The binder, a nanobody, covered a surface of the staphylococcal signal transduction protein TRAP formed by an exposed strand, a neighboring helix rich in glutamate, and an arginine lying between them. All structures and binding effects described here came from computation, and none was measured. Residues are numbered sequentially along each chain, without an antibody numbering scheme.

Target sequence: MLLSHKDLLYQIEEDGTAVTIYKNNDAKTYTAIEATGELAPHHFCVLNYIKVDMNHSETFEERILSRTAALNDVHGFISLRILRPLDPQNHYVVISLWDDRKSFEVWQDSKQPLNYHNQCHGVMDNDIVNSDLSYNIKFDTK

Starting nanobody: QVQLVESGGGLVQAGGSLRLSCAASGSISSFNRVGWYRQAPGKQRELVAAIYGDGIIRYADSVKGRFTLSRDNAKNTVYLQMNSLKPEDTAVYYCNVSRNNSYWGQGTQVTVSS

Modelled complex:
């Protein structure tokens, strides 16, 4: 299934467990190690690019996959993909789809008052994840 | 759509072995992740072992070398062979299959006595 960014900057193609992300004709291939819900147009999409140390990729996956079930009950959450890069030097990509930007922001803000990020900090430890090289992209799907 | 039934749990002495089985009521040949989680009382559920769509098998550090995950696609069954069991392995073990939704078994209790 194809997902188009409104600026056509990103295209996401799924073929079984293989996922290809096109950015300005640059294609990168991934294995989806988590998939929940359908990727569909007319939603709010967050792409979280996470730079993981190659020597800690297994630890990163253990930690993130132990935490993903918490999203299934969140209001306005639609779908999730956790993407392992074929080239281990590339970023992991987490795709999350939301009803709208507000649903995502309500969820994001609810974690800050409850210090939820500190409880999940082990996933984003500096010896596992390089936060300076990690980033996210948000867009409406069309 | 996919029903998962676990078996093989029980009480075992430290150093012993158990083999968990998970029978699926539907095809498991194209899922993103097929494997096992566990949850001890008062702890968060954690991934134990999984097979992914690219054929990679991964284990939690705490079980590596002691547990072996395998799959029989013809029988739609996933196995977890647990050797050299320790009291800290005591938990409810859940079979998990991920594709468009997460499918979970009912859980099977594993208790390792010292």
């Amino acid at each position: 299934m194809l997902l188009s960014h409104k600026d056509l900057l990103y295209q996401i193609e799924e073929d079984g467990t293989a996922v290809t992300i096109y950015k300005n004709n640059d294609a990168k291939t991934y294995t989806a190690i988590e998939a929940t819900g359908e990727l569909a147009p007319h939603h709010f999409c967050v792409l979280n690019y996470i730079k993981v140390d190659m020597n800690h990729s297994e630890t990163f996956e253990e930690r993130i996959l132990s935490r993903t079930a918490a999203l299934n009950d969140v209001h306005g959450f639609i779908s999730l993909r956790i993407l392992r890069p074929l080239d281990p030097q590339n970023h992991y990509v987490v795709i999350s789809l939301w009803d709208d930007r507000k649903s995502f922001e309500v969820w994001q803000d609810s974690k800050q008052p409850l210090n939820y990020h500190n409880q999940c900090h082990g996933v984003m430890d500096n010896d596992i994840v390089n936060s300076d090289l990690s980033y996210n992209i948000k867009f409406d799907t069309k | 759509q996919v029903q998962l039934v676990e078996s093989g749990g029980g009480l075992v002495q430290a150093g012993g072995s158990l083999r968990l089985s998970c029978a699926a009521s539907g095809s498991i040949s194209s899922f993103n992740r097929v494997g096992w989680y566990r949850q001890a009382p008062g702890k968060q559920r954690e991934l134990v072992a999984a097979i992914y769509g690219d054929g990679i098998i991964r284990y939690a550090d705490s079980v590596k070398g002691r547990f072996t995950l395998s799959r029989d696609n013809a029988k739609n069954t996933v196995y977890l062979q647990m050797n050299s069991l320790k009291p800290e392995d005591t938990a409810v073990y859940y079979c998990n299959v991920s594709r468009n939704n997460s499918y979970w078994g009912q859980g099977t209790q594993v208790t390792v006595s010292s």

In the starting design, the first baseline, CDR1 and CDR3 lay along the target strand from Thr31 to Thr36. CDR2 reached the target's Arg84 and, with the framework, met the helix from Ser57 to Ser66.

Glycine in place of Ser30 with leucine in place of Arg33, both in CDR1, was predicted to diminish binding sharply. The model could not place this mutant reliably. Ser30 had only grazed the target's Thr17, whereas Arg33 had formed a salt bridge with target Glu34, hydrogen-bonded to the Ile33 backbone and rested against Leu65. Leucine has no charge to offer, which made position 33 the likelier cause.

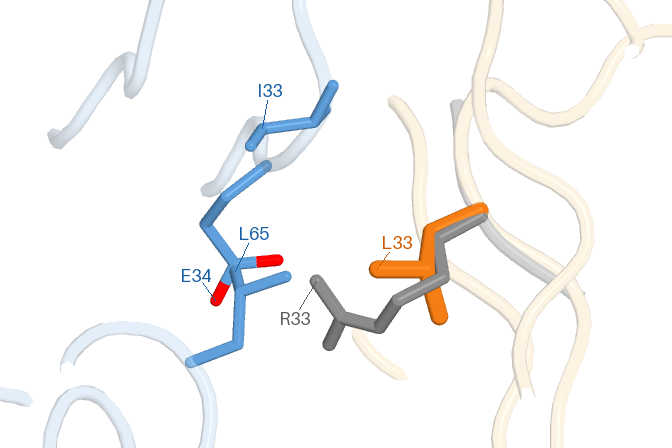
Leucine in place of Arg33, overlaid on the baseline pose near target Ile33, Glu34 and Leu65, with the old side chain gray, the new one orange and target residues blue. Dashes in these pictures mark polar contacts in a single prediction; only those that persist from model to model count as bonds in the text.

Tyrosine in place of Ser102, in CDR3, was computed to be highly unfavorable. The serine had merely brushed the target's Asn72, and the mutant had no dependable pose, so the contacts did not explain the loss.

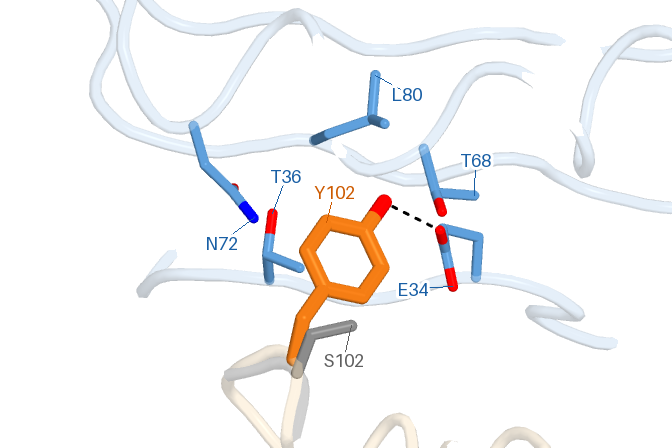
Tyrosine in place of Ser102, near target Glu34, Thr68 and Asn72.

A mutant with leucine in place of Asn32, asparagine in place of Asp54 and tryptophan in place of Ile56 was far less likely to bind, by the model. Its placement was uncertain. Asn32 had hydrogen-bonded to the backbone of target Ala32, Asp54 had bonded to Thr31 and paired with Arg84, and Ile56 had leaned on that same arginine. The lost polar groups or the added bulk could each have been responsible.

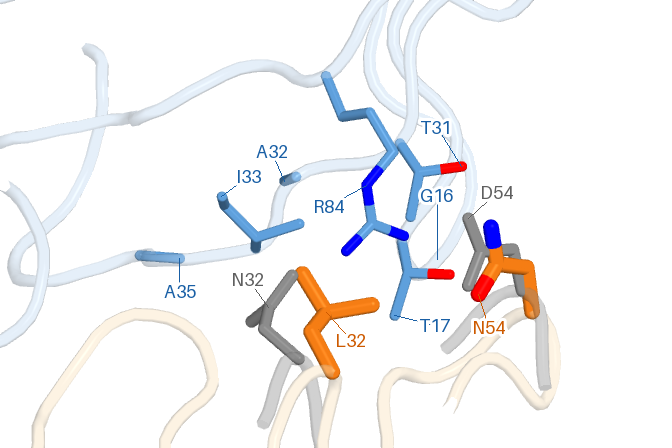
Leucine in place of Asn32 and asparagine in place of Asp54, overlaid on the baseline pose near target Thr31, Ala32 and Arg84.

The calculation strongly disfavored asparagine in place of Asp54 combined with aspartate in place of Tyr59. No credible complex emerged. Asparagine could not keep the salt bridge to target Arg84. Tyr59 had bonded to target Glu58 through its backbone, and an acid so near that glutamate may have added repulsion.

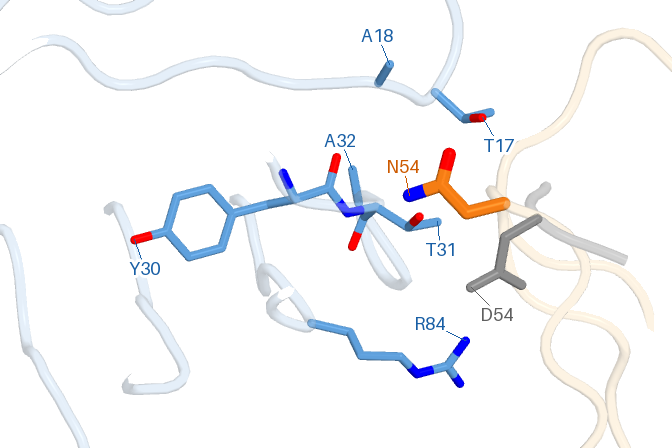
Asparagine in place of Asp54, overlaid on the baseline pose near target Thr31 and Arg84.

Asparagine in place of Arg33 with histidine in place of Arg99 was expected to reduce affinity greatly. The binding mode was unresolved. Arg99, in CDR3, had scarcely reached the target's Ala35, so suspicion again fell on Arg33, whose pairing with target Glu34 a short, neutral amide could not reproduce.

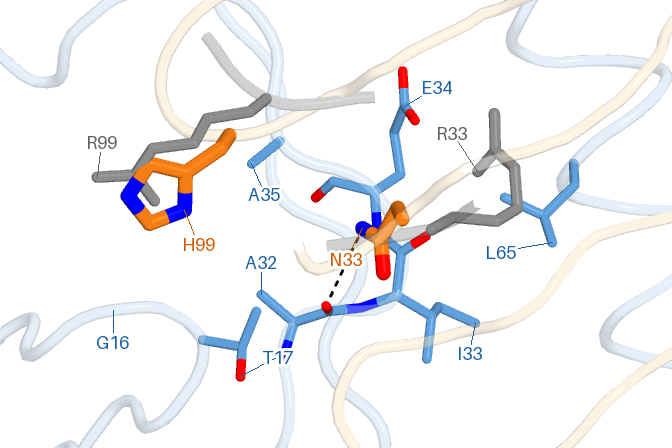
Asparagine in place of Arg33 and histidine in place of Arg99, near target Ile33, Glu34, Ala35 and Leu65.

Lysine in place of Arg58, in CDR2, was predicted to diminish binding severely. The arginine had lain against the target's Glu58 and Glu61 and formed a salt bridge with the latter, despite the like charge of Arg84 nearby. Lysine kept the charge yet gave no trustworthy pose, suggesting a need for arginine's reach or its flat, multiply bonding guanidinium group.

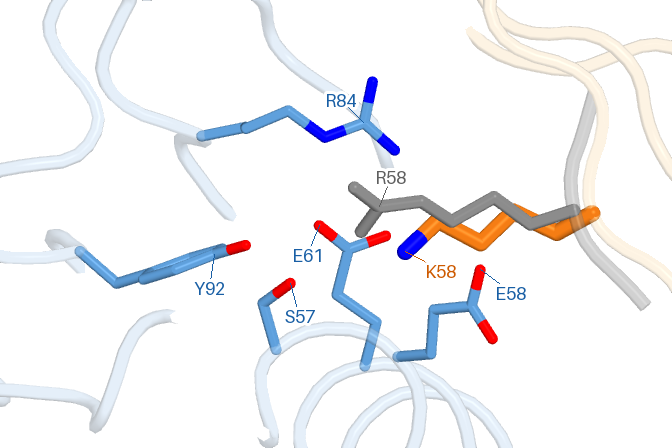
Lysine in place of Arg58, near target Glu58, Glu61 and Arg84.

With glutamine in place of Asn100, in CDR3, the nanobody was less likely to bind, by the model. The backbone hydrogen bond to target Gly37 survived, and the binder's Arg58 even gained a salt bridge with Glu58. The contacts left this decline unexplained.

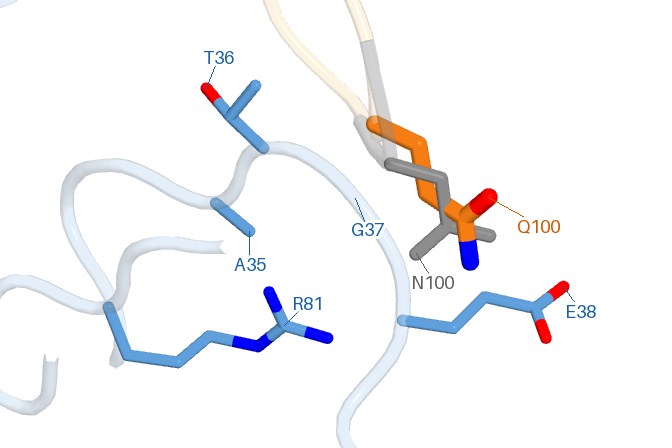
Glutamine in place of Asn100, near target Ala35, Thr36 and Gly37.

Serine in place of Gly53 with leucine in place of Ser98 was expected to enhance affinity. In CDR2, the glycine had hardly met the target, while the serine hydrogen-bonded to and nestled against its Thr17, which the binder's Asn32 now also engaged. In CDR3, Leu98 traded hydrogen bonds to target Glu34 and Ala35 for packing along Ile33 to Ala35. The binder's Tyr52 lost its hold on Leu65. Either substitution could have supplied the gain, and both entered the baseline.

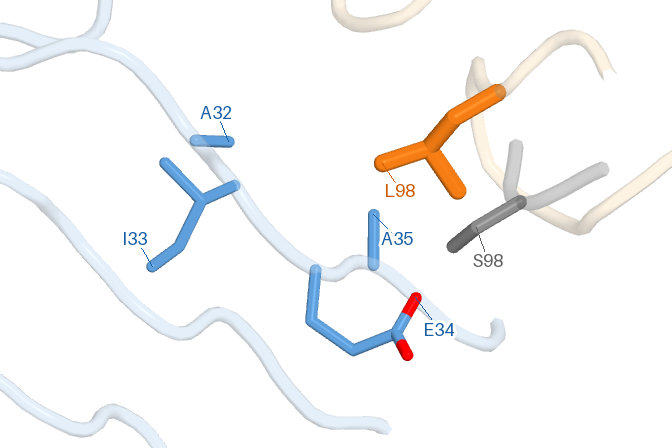
Leucine in place of Ser98, near target Ile33, Glu34 and Ala35.

Phenylalanine in place of Tyr52, in CDR2, was predicted to boost binding substantially. The tyrosine had sat against the target's Ile33 and Arg84, and phenylalanine kept both while reaching Leu65. Framework residues Tyr37 and Leu47 also engaged Leu65, although the binder's Asn32 and Asn100 lost their bonds to Thr17 and Gly37. Removing the hydroxyl probably let the ring settle into this largely nonpolar patch. The mutant became the baseline.

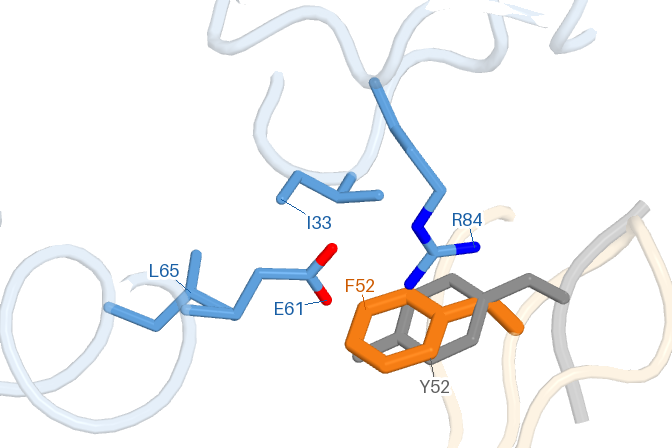
Phenylalanine in place of Tyr52, near target Ile33, Leu65 and Arg84.

Aspartate in place of Asn32 was heavily disfavored by the calculation. The asparagine had touched target Thr17 and bonded to the Ala32 backbone, while the mutant could not be positioned with confidence. Aspartate has a similar shape but cannot donate a hydrogen bond, so the lost donor or the added charge was the probable cause.

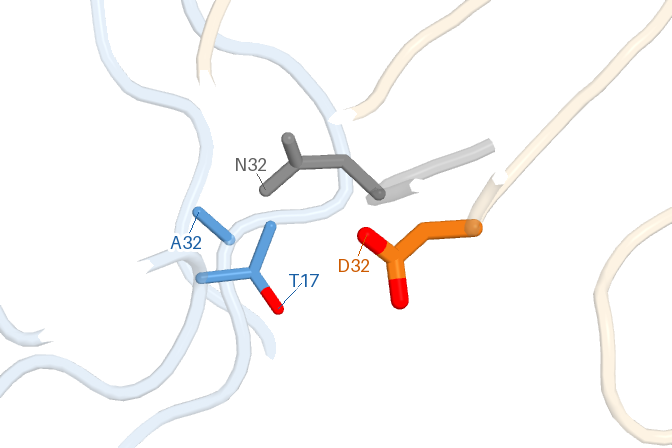
Aspartate in place of Asn32, near target Thr17 and Ala32.

Threonine in place of Ser30 left predicted affinity essentially unchanged. Both residues only skimmed the target's Thr17, as suited a peripheral position, though the binder's Leu98 slipped off Ala35. The baseline kept its serine.

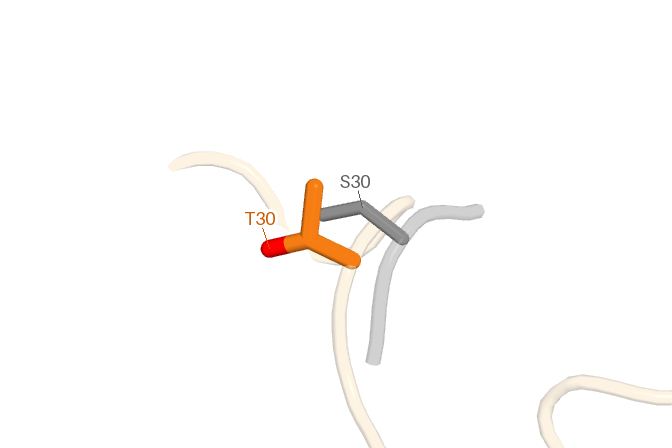
Threonine in place of Ser30, with no target residue close enough to be drawn.

Serine in place of Asp54 with threonine in place of Tyr59 was computed to be very unfavorable. No firm pose was found. Serine gave up the charge that had paired with target Arg84. Threonine could in principle keep the backbone bond to target Glu58, but losing the tyrosine ring may have mattered too.

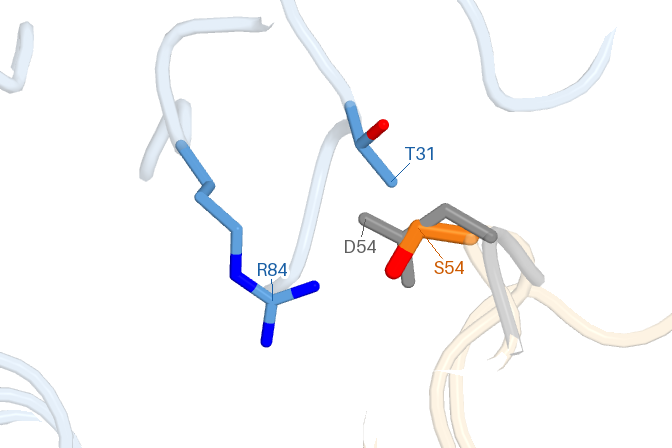
Serine in place of Asp54, overlaid on the baseline pose near target Thr31 and Arg84.

A mutant with glutamine in place of Ile56, asparagine in place of Leu98 and glycine in place of Asn100 was more likely to bind, by the model. Gln56 lay against target Arg84 as isoleucine had. Where leucine had only packed, Asn98 hydrogen-bonded to target Glu34 and the Ala35 backbone. Position 100 went from a glancing contact to backbone bonds with target Ala35 and Gly37, and the binder's Asn101 added another to Ala35. Glycine's flexibility may have let CDR3 align with the strand, though no substitution was tested alone. Asp54 lost its bond to target Thr31 but kept its salt bridge. All three substitutions were carried forward.

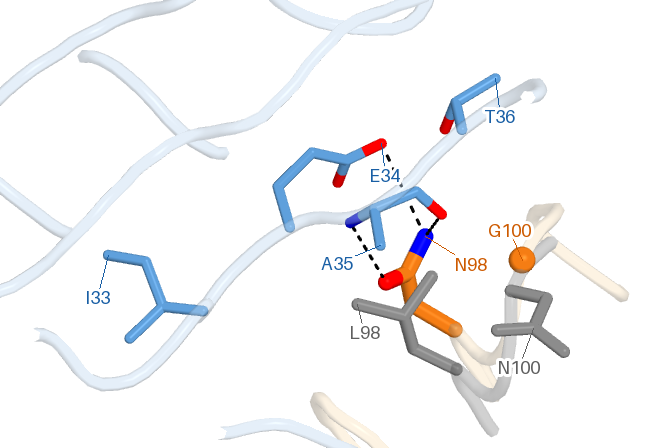
Asparagine in place of Leu98 and glycine in place of Asn100, near target Glu34, Ala35 and Thr36.

Leucine in place of each of Phe52, Ile57 and Asn98 was expected to reduce affinity markedly. Leu52 barely reached the target's Leu65 and Arg84 and no longer met Ile33. Leu57 lost a faint contact with target Glu58, and Leu98 exchanged hydrogen bonds for packing. The binder's Asn32 and Ser53 also lost their hydrogen bonds. Since earlier baselines had accommodated Leu98, the missing aromatic ring seemed the likelier cause.

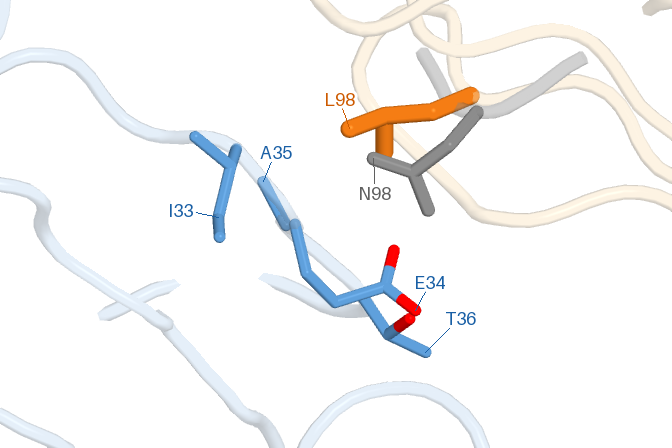
Leucine in place of Asn98, near target Ile33, Glu34 and Ala35.

Valine in place of Asp54 with tyrosine in place of Gly100 was strongly disfavored by the calculation. The mutant lacked a convincing pose. Valine removed the partner of target Arg84, and tyrosine may have hindered the backbone pairing with target Ala35 and Gly37.

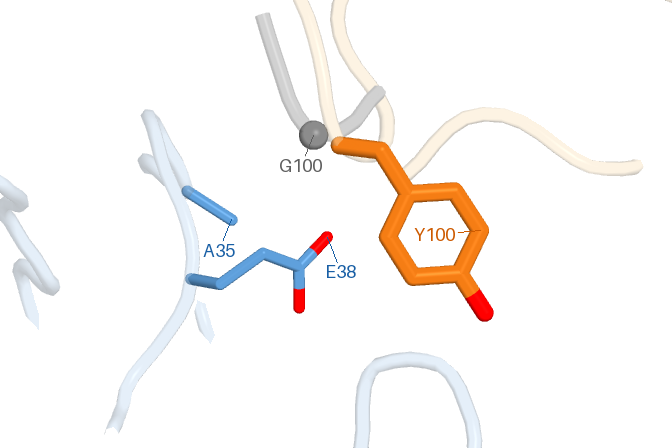
Tyrosine in place of Gly100, overlaid on the baseline pose near target Ala35 and Glu38.

With serine in place of Asn32 and tyrosine in place of Arg33, predicted binding diminished steeply. The model settled on no clear arrangement. Serine may have been too short to bond to the target's Ala32 backbone, and tyrosine could not form the salt bridge with Glu34.

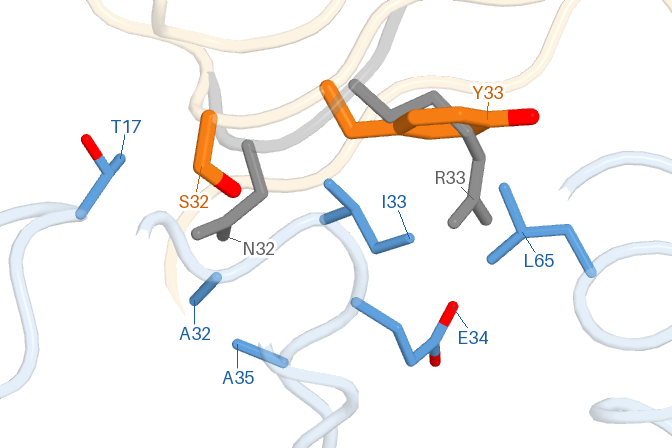
Serine in place of Asn32 and tyrosine in place of Arg33, overlaid on the baseline pose near target Ala32, Ile33 and Glu34.

Methionine in place of Arg58 with arginine in place of Asn98 was computed to be deeply unfavorable. The pose was again indeterminate. Methionine offered length but neither Arg58's salt bridge to target Glu61 nor its hydrogen bond to Ser57. Arginine at 98 may have been too large for the site where asparagine had bonded to target Glu34 and Ala35.

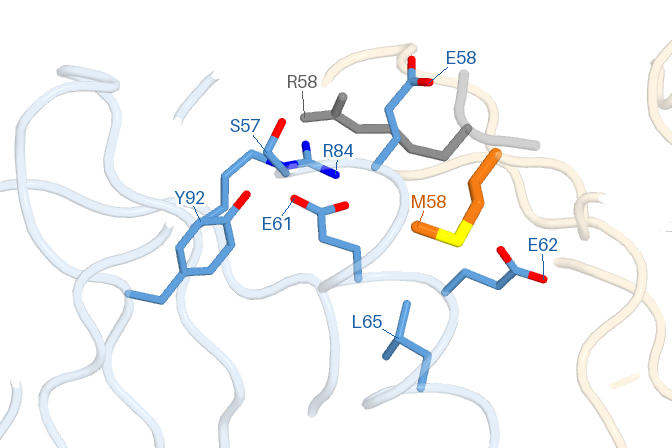
Methionine in place of Arg58, near target Ser57, Glu58, Glu61 and Arg84.

The best design carried Phe52, Ser53, Gln56, Asn98 and Gly100. It had a confidently modelled interface and was far more likely to bind than the starting nanobody, by the model.

Final nanobody: QVQLVESGGGLVQAGGSLRLSCAASGSISSFNRVGWYRQAPGKQRELVAAIFSDGQIRYADSVKGRFTLSRDNAKNTVYLQMNSLKPEDTAVYYCNVNRGNSYWGQGTQVTVSS

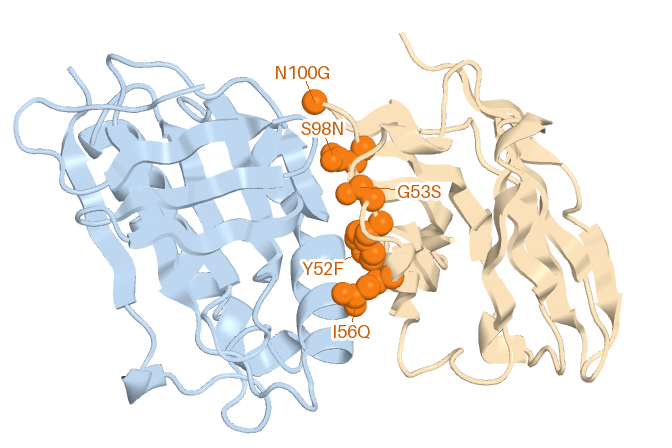
The final complex, with the target pale blue, the binder pale orange and the side chains that differ from the start as orange spheres.

The predictions favored a binder that set a nonpolar aromatic ring among the target's Ile33, Leu65 and Arg84, and phenylalanine at 52 was the only gain traced to a single substitution. Around it they favored matched charges: Arg33 for target Glu34, Asp54 for target Arg84 and Arg58 for target Glu61. Even lysine was disfavored at 58, while the case for Arg33 and Asp54 rested on combined substitutions. Along the target strand and nearby Thr17, the preferred binder residues were compact hydrogen-bonding ones, Asn32, Ser53 and Asn98, with Gly100 pairing through its backbone, though the last three arrived alongside other changes. Position 30 tolerated threonine. The calculations argued against removing any of the three charges, putting an acid at 32, and adding bulk at 100 or 102.